Side-Chain Chemistry at the Interface of a Minibinder and a Minor Tail Protein

The site on this minor tail protein poses a mixed chemical problem. An exposed helix carries nonpolar side chains between acidic residues at one end and an arginine at the other, and beside it lie strands that offer backbone hydrogen bonds. A binder has to cover the nonpolar surface while accommodating the polar groups around it. All structures and binding effects described here are computed predictions, not measurements.

The target sequence is: MAATNADKIEIAEFIASRGDKITAHEGDPGTNGANQIGSSSGNTTWGAGVIVGNDAVVTGSPIPFSIPAGKTVSHFGVWNGATFRRGYALDASITVGSTGPAPVDITPKIKYTG

The starting design, a minibinder of 68 residues, is: VTEEERALLNAAMTILENAGKLPSGGDVIRLSPEEERIVLRAMREAREDPEMLAEWERLKREWRARPA

Computed backbone of the complex, before any changes:
Amino acid sequence: MAATNADKIEIAEFIASRGDKITAHEGDPGTNGANQIGSSSGNTTWGAGVIVGNDAVVTGSPIPFSIPAGKTVSHFGVWNGATFRRGYALDASITVGSTGPAPVDITPKIKYTG
Amino acid sequence: VTEEERALLNAAMTILENAGKLPSGGDVIRLSPEEERIVLRAMREAREDPEMLAEWERLKREWRARPA
Repeated sequence: MAATNADKIEIAEFIASRGDKITAHEGDPGTNGANQIGSSSGNTTWGAGVIVGNDAVVTGSPIPFSIPAGKTVSHFGVWNGATFRRGYALDASITVGSTGPAPVDITPKIKYTG
Repeated sequence: VTEEERALLNAAMTILENAGKLPSGGDVIRLSPEEERIVLRAMREAREDPEMLAEWERLKREWRARPA
């Protein structure tokens, strides 16, 4: 039984639905939200899943952060309120140069591959 | 829903909860072939049966609310 595109989308959308609070991280959030940059967060609105290549991708609305000079945002964390769910690597890390702090938008994406 | 249908839905939901948890570090989520087979069966049967669909949607709400 092979997953159809609709199946992959439903899986990705369920996993995204388990939390909408987003945090910025300078390393792998691990099991408890490690490596958070600062203490700010934002609540994303998850969109409908779409197929990109072999993946179903659920994309949330962009969340603004003020990131200190010299920091690299490599991951985002997903929480439900105070409960950590999981960390995800960004498609590409974002480095703030020496004249920060600078605004950085994180557009969270959750991907299921079959 | 029958007891068998409820068991299938619960098994699928447990698999999806575990897949949505740790460990982090990658950018894609995967299921084993066995895990995917169970989840796909549950979802496809729910799509065909309004009573199962209602139960599936209820379980999704319940599992979203659970602590880690």

The binder's three helices gather around the target helix, and the loop after its first helix pairs with the target strand at K111 and T113. Each trial alters the best design so far, called the template, and edits always refer to binder positions.

The first trial makes L22N, at a loop leucine that only grazes G30, T31 and R86 of the target. Compared with the starting template, L22N is predicted to enhance affinity, and it is carried forward. The asparagine keeps just a light contact with target R86, so contacts hardly explain the gain. A polar side chain may simply suit a position with so little to bury.

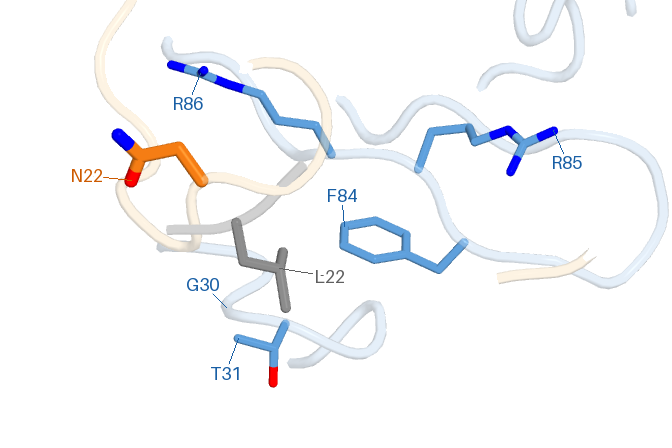
L22N near target G30, T31 and R86, with the old side chain in gray, the new one in orange and target residues in blue. Throughout, dashed lines are the polar contacts of just the one model drawn; the text follows the consensus of the predictions, so the two can differ.

E36I/L40V alters the second helix, where E36 hydrogen-bonds to target Y112 and L40 rests on target M1, A3 and D7. The modelled hold on the target is looser. The valine retains the leucine's partners, whereas the isoleucine merely brushes target M1, A3 and Y112. The missing hydrogen bond is a plausible cause, although the pair cannot be separated.

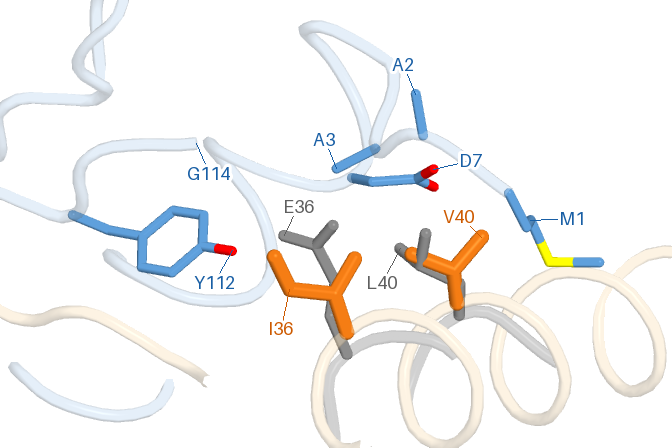
E36I/L40V with target M1, A3, D7 and Y112.

E36M replaces the same glutamate, the partner of target Y112, on its own. Predicted affinity worsens. The methionine lies against target G114 and makes no hydrogen bond to the tyrosine. Both nonpolar replacements thus suggest that this position needs a good acceptor for the phenolic hydroxyl.

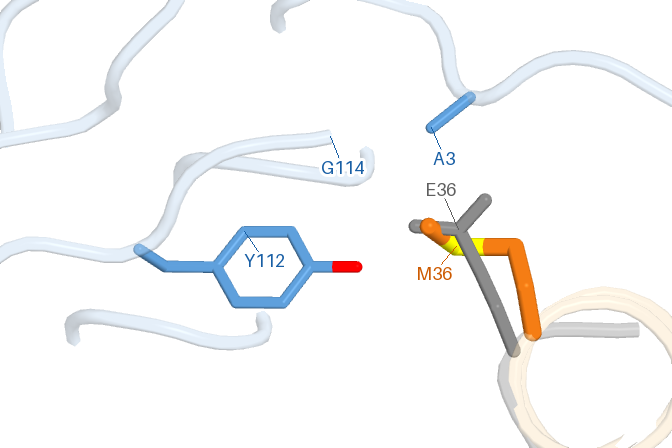
E36M with target A3, Y112 and G114.

K60S shortens a third-helix lysine that forms a salt bridge with target E10 and lies across target F14. The edit is predicted to reduce affinity. Serine scarcely reaches target F14 and R18, and binder W56 also loses its hydrogen bond to E10. Lysine probably fits because its hydrocarbon stem covers the ring while its charged tip meets the acid.

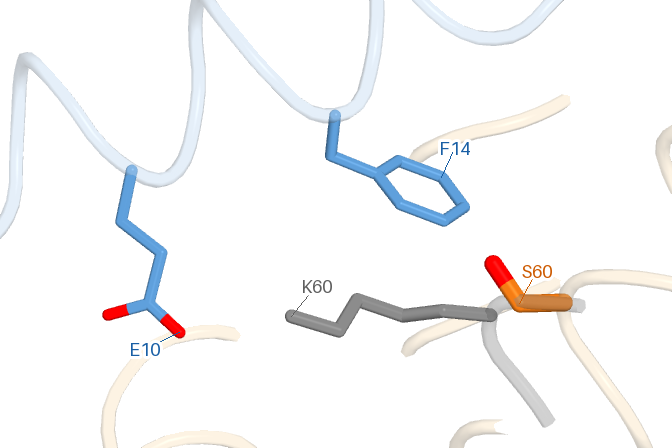
K60S with target E10 and F14.

W63Y exchanges aromatic residues in the third helix, where the tryptophan makes a backbone hydrogen bond to target R18. The computed hold is tighter, and W63Y joins the template. Tyrosine keeps that bond and packs against target F14 and R18, while binder A65 gains a main-chain hydrogen bond with target S17. The smaller ring may let this end of the helix settle more comfortably.

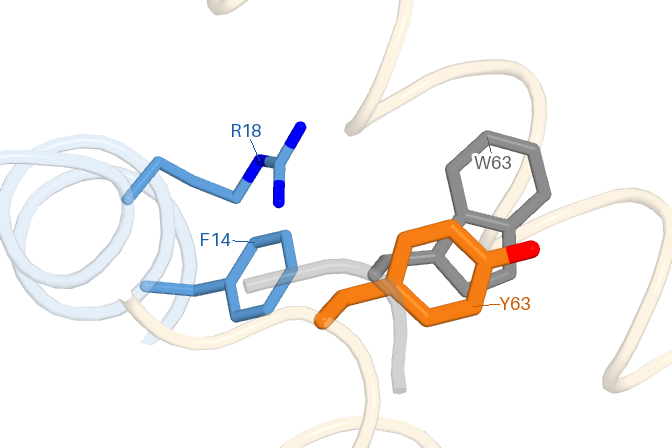
W63Y with target F14 and R18.

V39W/R66Y enlarges a second-helix valine that sits on target I11 and replaces a tail arginine that skims target N80. Predicted affinity worsens sharply. The tyrosine lies along target S17, G19, D20 and N80, and the tryptophan covers target D7, E10 and I11, all of which binder M43 ceases to touch. The indole seems to displace a well-placed neighbour, though the tyrosine may share the blame.

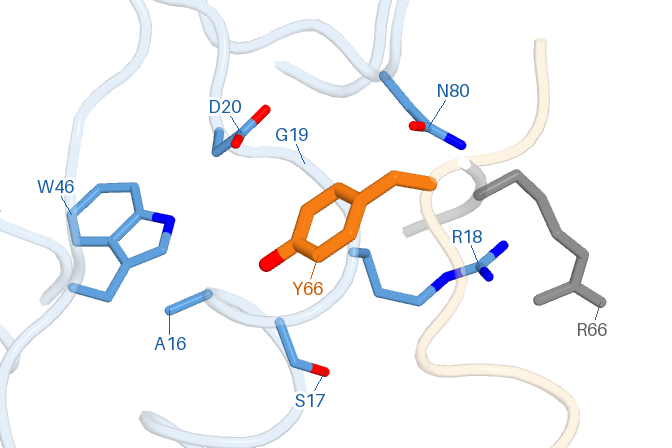
R66Y, from V39W/R66Y, with target S17, G19, D20 and N80.

L31K/K60F changes a loop leucine resting on target Y112, together with the lysine that spans target E10 and F14. Relative to the template, the pair is predicted to reduce affinity greatly. K31 makes little contact with the tyrosine, and F60 retains the packing on F14 without the salt bridge. Leaving the target's acid without that partner may be costly, as K60S also suggests.

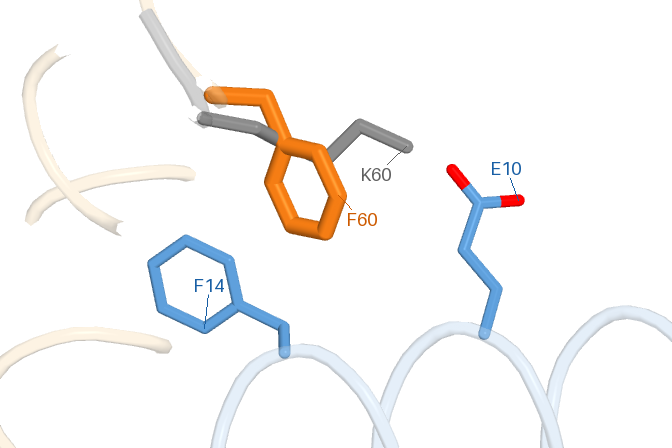
K60F, from L31K/K60F, with target E10 and F14.

L16Y alters a first-helix leucine that packs against target I11 and F14. The modelled hold becomes much looser. The tyrosine keeps both contacts and reaches target I15 as well, but hydrogen bonds from binder W56 to target E10 and from binder N22 to target R86 disappear. A rigid, polar-tipped ring is probably too large here and shifts the surrounding interface.

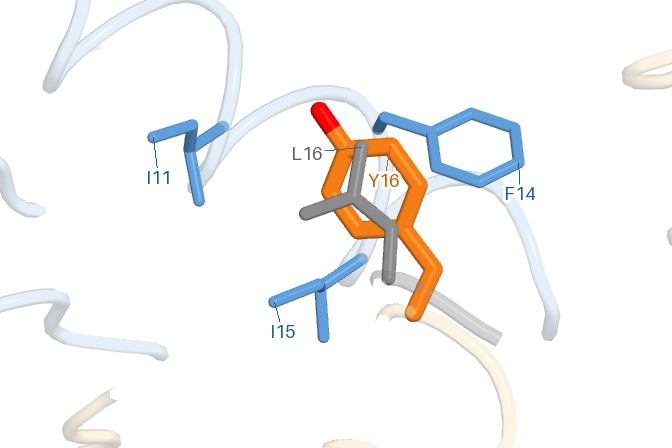
L16Y with target I11, F14 and I15.

L40H replaces the leucine lying on target M1, A3 and D7. Affinity worsens in the prediction. Histidine touches only A3, binder R44 loses its bonds to target A2 and D7, and binder R47 loses its salt bridge with target E10. The ring appears to disturb the charge pairing farther along the second helix.

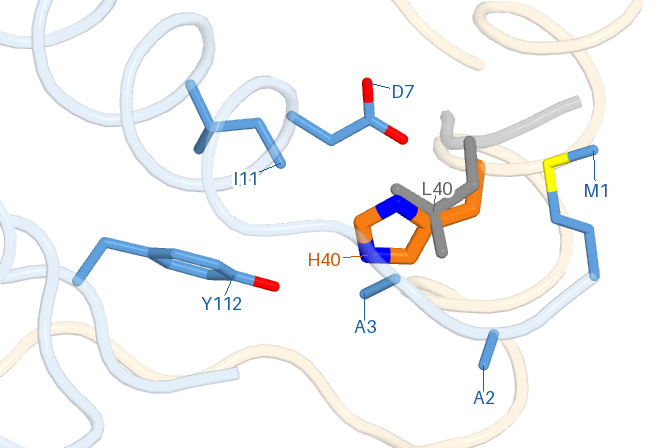
L40H with target M1, A2, A3 and D7.

L31I swaps the loop leucine on target Y112 for its isomer. The edit is predicted to preserve affinity, and the template stays as it is. Isoleucine packs on the same ring, which suggests that the branching of this side chain matters little.

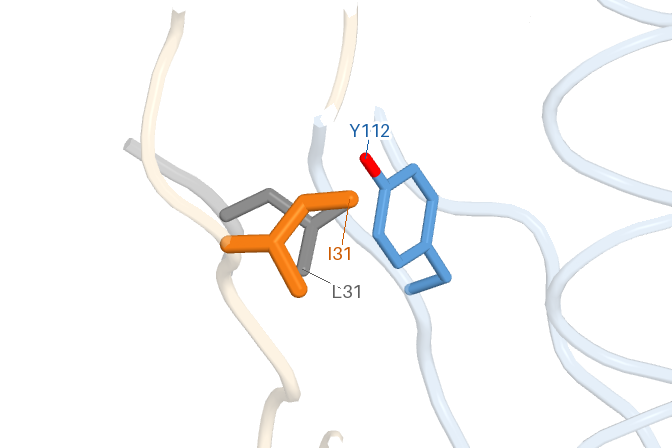
L31I with target Y112.

G26D/Y63W changes a loop glycine whose main chain bonds to that of target A89, and the tyrosine that contacts target F14 and R18. The predicted hold is looser. The aspartate loses the bond and only skirts target R86 to A89. The tryptophan keeps F14 and the backbone bond but no longer packs on R18, and binder A65 releases target S17. Either edit could be responsible, since glycine may permit a loop shape that aspartate resists.

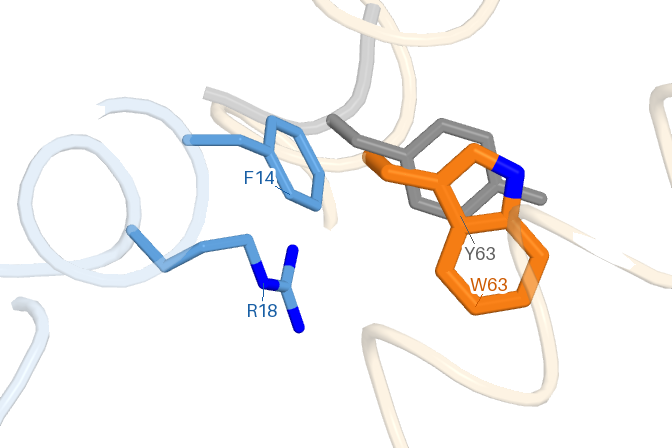
Y63W, from G26D/Y63W, with target F14 and R18.

R44L/K60F removes two positive charges. R44, in the second helix, packs on target M1, bonds to the backbone of A2 and pairs with D7, while K60 engages target E10 and F14. Computed affinity falls steeply. L44 finds no lasting contact, F60 keeps only F14, and binder Y63 loses its packing on target F14 and R18. Withdrawing partners from both acids probably accounts for much of the loss.

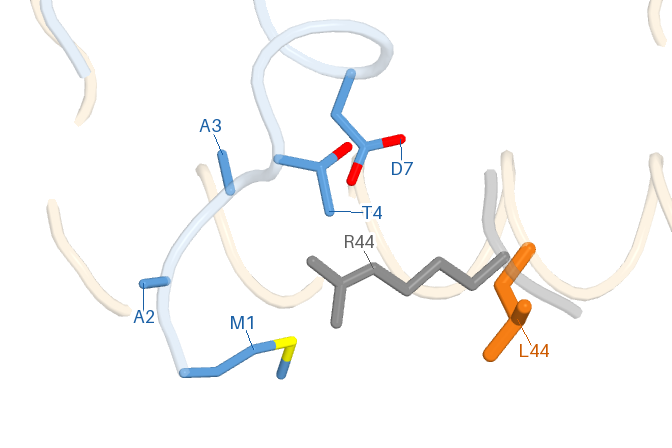
R44L, from R44L/K60F, with target M1, A2 and D7.

K21W/R44M replaces a first-helix lysine lying against target R85 and, again, the arginine that engages target M1, A2 and D7. Together these edits are predicted to reduce affinity. The tryptophan only grazes target F84 and R85, the methionine keeps M1 alone, and binder R47 loses its salt bridge to target E10. The result fits a need for charge at position 44, although neither replacement there is tested singly.

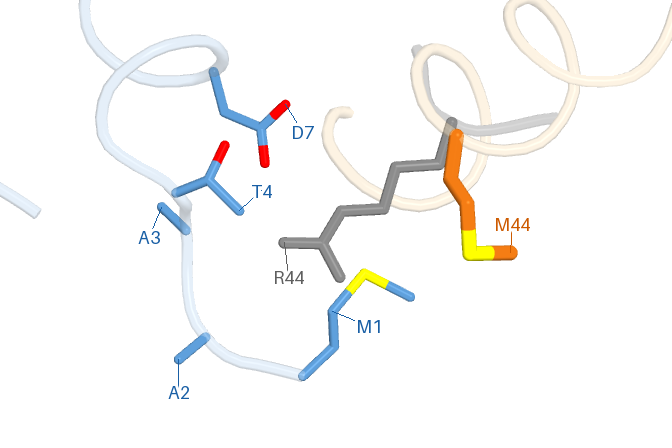
R44M, from K21W/R44M, with target M1, A2 and D7.

Y63D puts an acid in place of the tyrosine that packs on target F14 and R18. The modelled hold loosens. Aspartate forms salt bridges with target R18 and R85, but it leaves F14, and binder E17 loses its own salt bridge to R18. The bond from binder W56 to target E10 also goes. Exposed ion pairs, which compete with water, apparently do not repay the loss of aromatic cover.

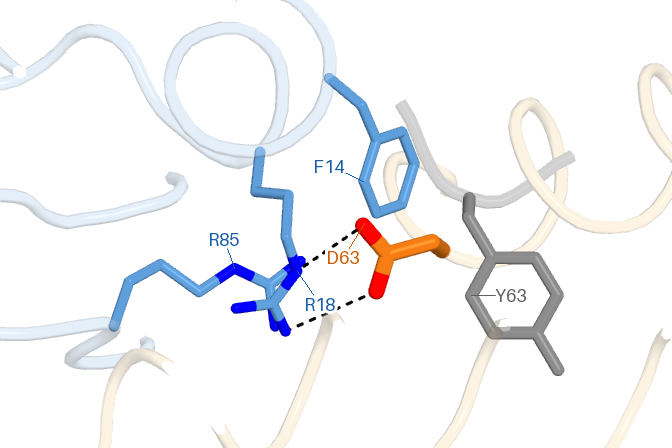
Y63D with target F14, R18 and R85.

R64T shortens a third-helix arginine that rests on target S17. Predicted affinity declines. Threonine makes only glancing contact with target R18, N80 and R85, and binder A65 loses its bond to S17, although binder E17 gains a salt bridge with R85. A long side chain may help to seat the end of this helix.

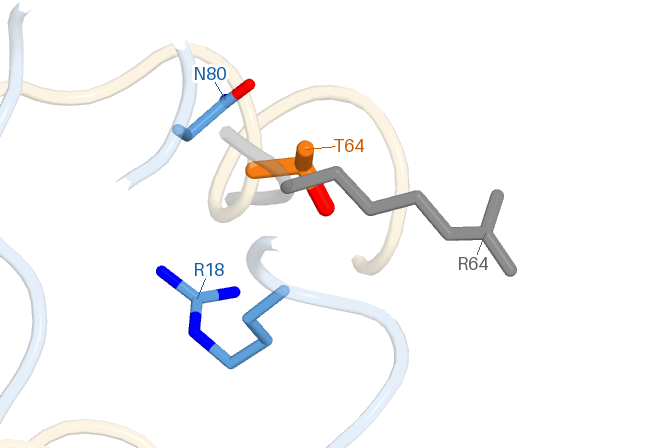
R64T with target R18 and N80, the old binder being laid onto the new pose.

L31A trims the loop leucine that lies on target Y112. Affinity is predicted to remain about the same, and the edit is not adopted. Alanine hardly reaches the ring, so this packing seems dispensable. That points toward K60F as the larger burden in L31K/K60F, though lysine at position 31 could carry its own penalty.

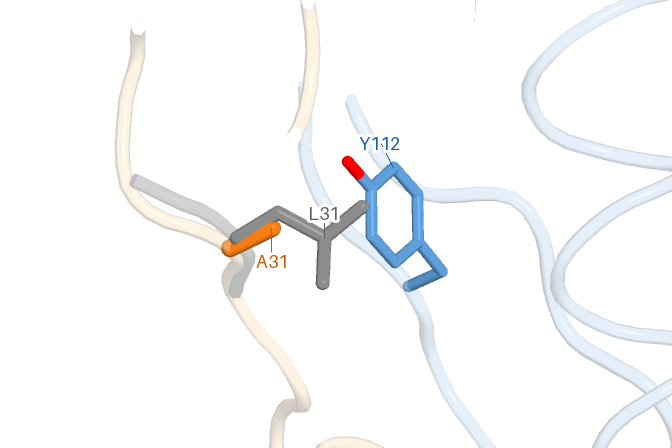
L31A with target Y112.

I29Q alters a loop isoleucine that packs among target I15, Y88 and Y112 while its main chain pairs with target K111 and T113. The computed hold is looser. Glutamine preserves the pairing and the contact with Y112 but loses I15 and Y88. Backbone bonds alone therefore seem insufficient, and the pocket probably needs a nonpolar occupant.

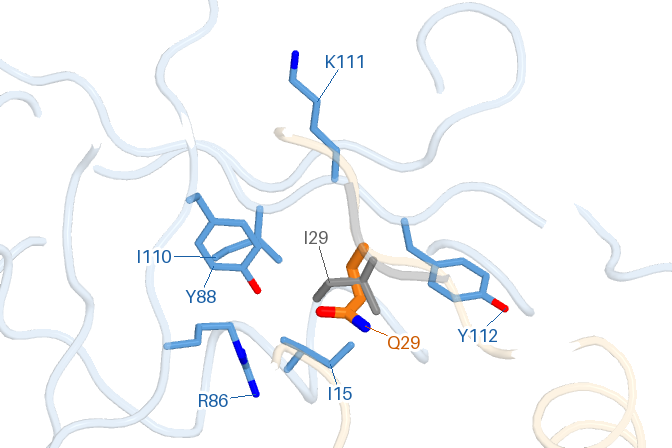
I29Q with target I15, Y88, K111 and Y112.

L40A/L53K changes the leucine on target M1, A3 and D7, along with a third-helix leucine that has no lasting target contact. Predicted affinity improves, and both edits enter the template. Alanine touches only A3, and K53 remains clear of the target. Binder E36 now packs on target A3, R64 on target F14, and V28 bonds to target R86, although contacts including the salt bridge from binder D27 to target K111 are lost. The small residue may permit a closer approach, or the lysine may favor the nearby acidic surface, and the two effects are not separated.

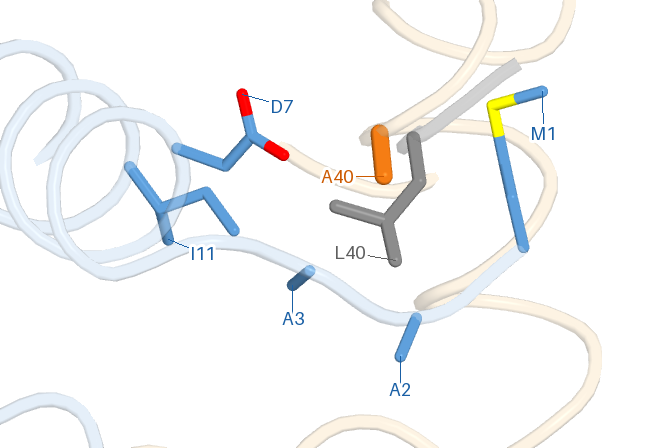
L40A, from L40A/L53K, with target M1, A3 and D7.

Y63W, now alone, replaces the tyrosine that packs on target F14 and makes a backbone bond to target R18. Compared with the template, it is predicted to reduce affinity. Tryptophan keeps both interactions, and binder R66 even gains a backbone bond to R18. The contacts do not explain the difference, but every comparison of these two rings favors the design with tyrosine.

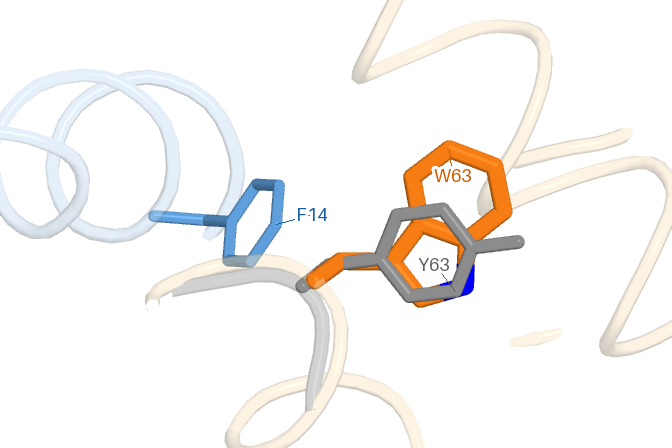
Y63W with target F14.

The best design overall carries L22N/L40A/L53K/W63Y. It has a confidently modelled interface and is predicted to bind far better than the starting design.

Its sequence is: VTEEERALLNAAMTILENAGKNPSGGDVIRLSPEEERIVARAMREAREDPEMKAEWERLKREYRARPA

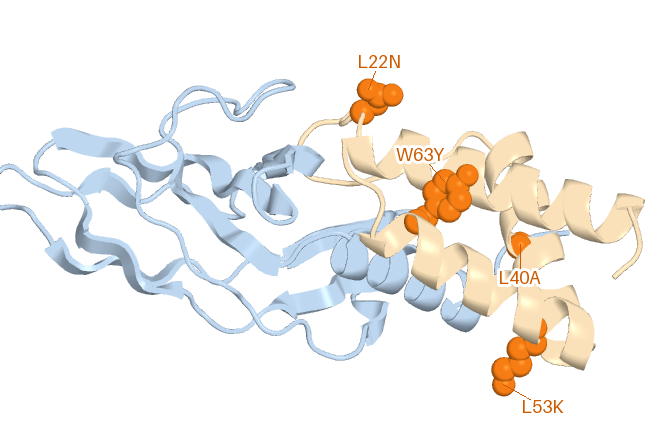
The final complex, with the target in pale blue, the binder in pale orange and side chains that differ from the start as orange spheres.

The predictions favor a binder that covers target I11, F14 and I15 with closely fitted nonpolar side chains. These include leucine at binder position 16 and isoleucine at 29, whose backbone also pairs with the target strand, while tyrosine at 63 is preferred over tryptophan or aspartate. Around this core, the favored design offers a glutamate at 36 to target Y112, a long side chain at 64, and positive charge to target D7 and E10. The evidence for that charge is most direct at K60, with support from paired edits at R44 and from the modelled salt bridges of R47.

The predictions also favor asparagine over leucine at binder position 22, and alanine at 40 together with lysine at 53, whereas position 31 tolerates isoleucine or alanine. They disfavor a polar residue at 29, nonpolar replacements for the charged partners, and bulky rings at 16, 40 and probably 39, where an added ring appears to cost the neighbouring residues their contacts.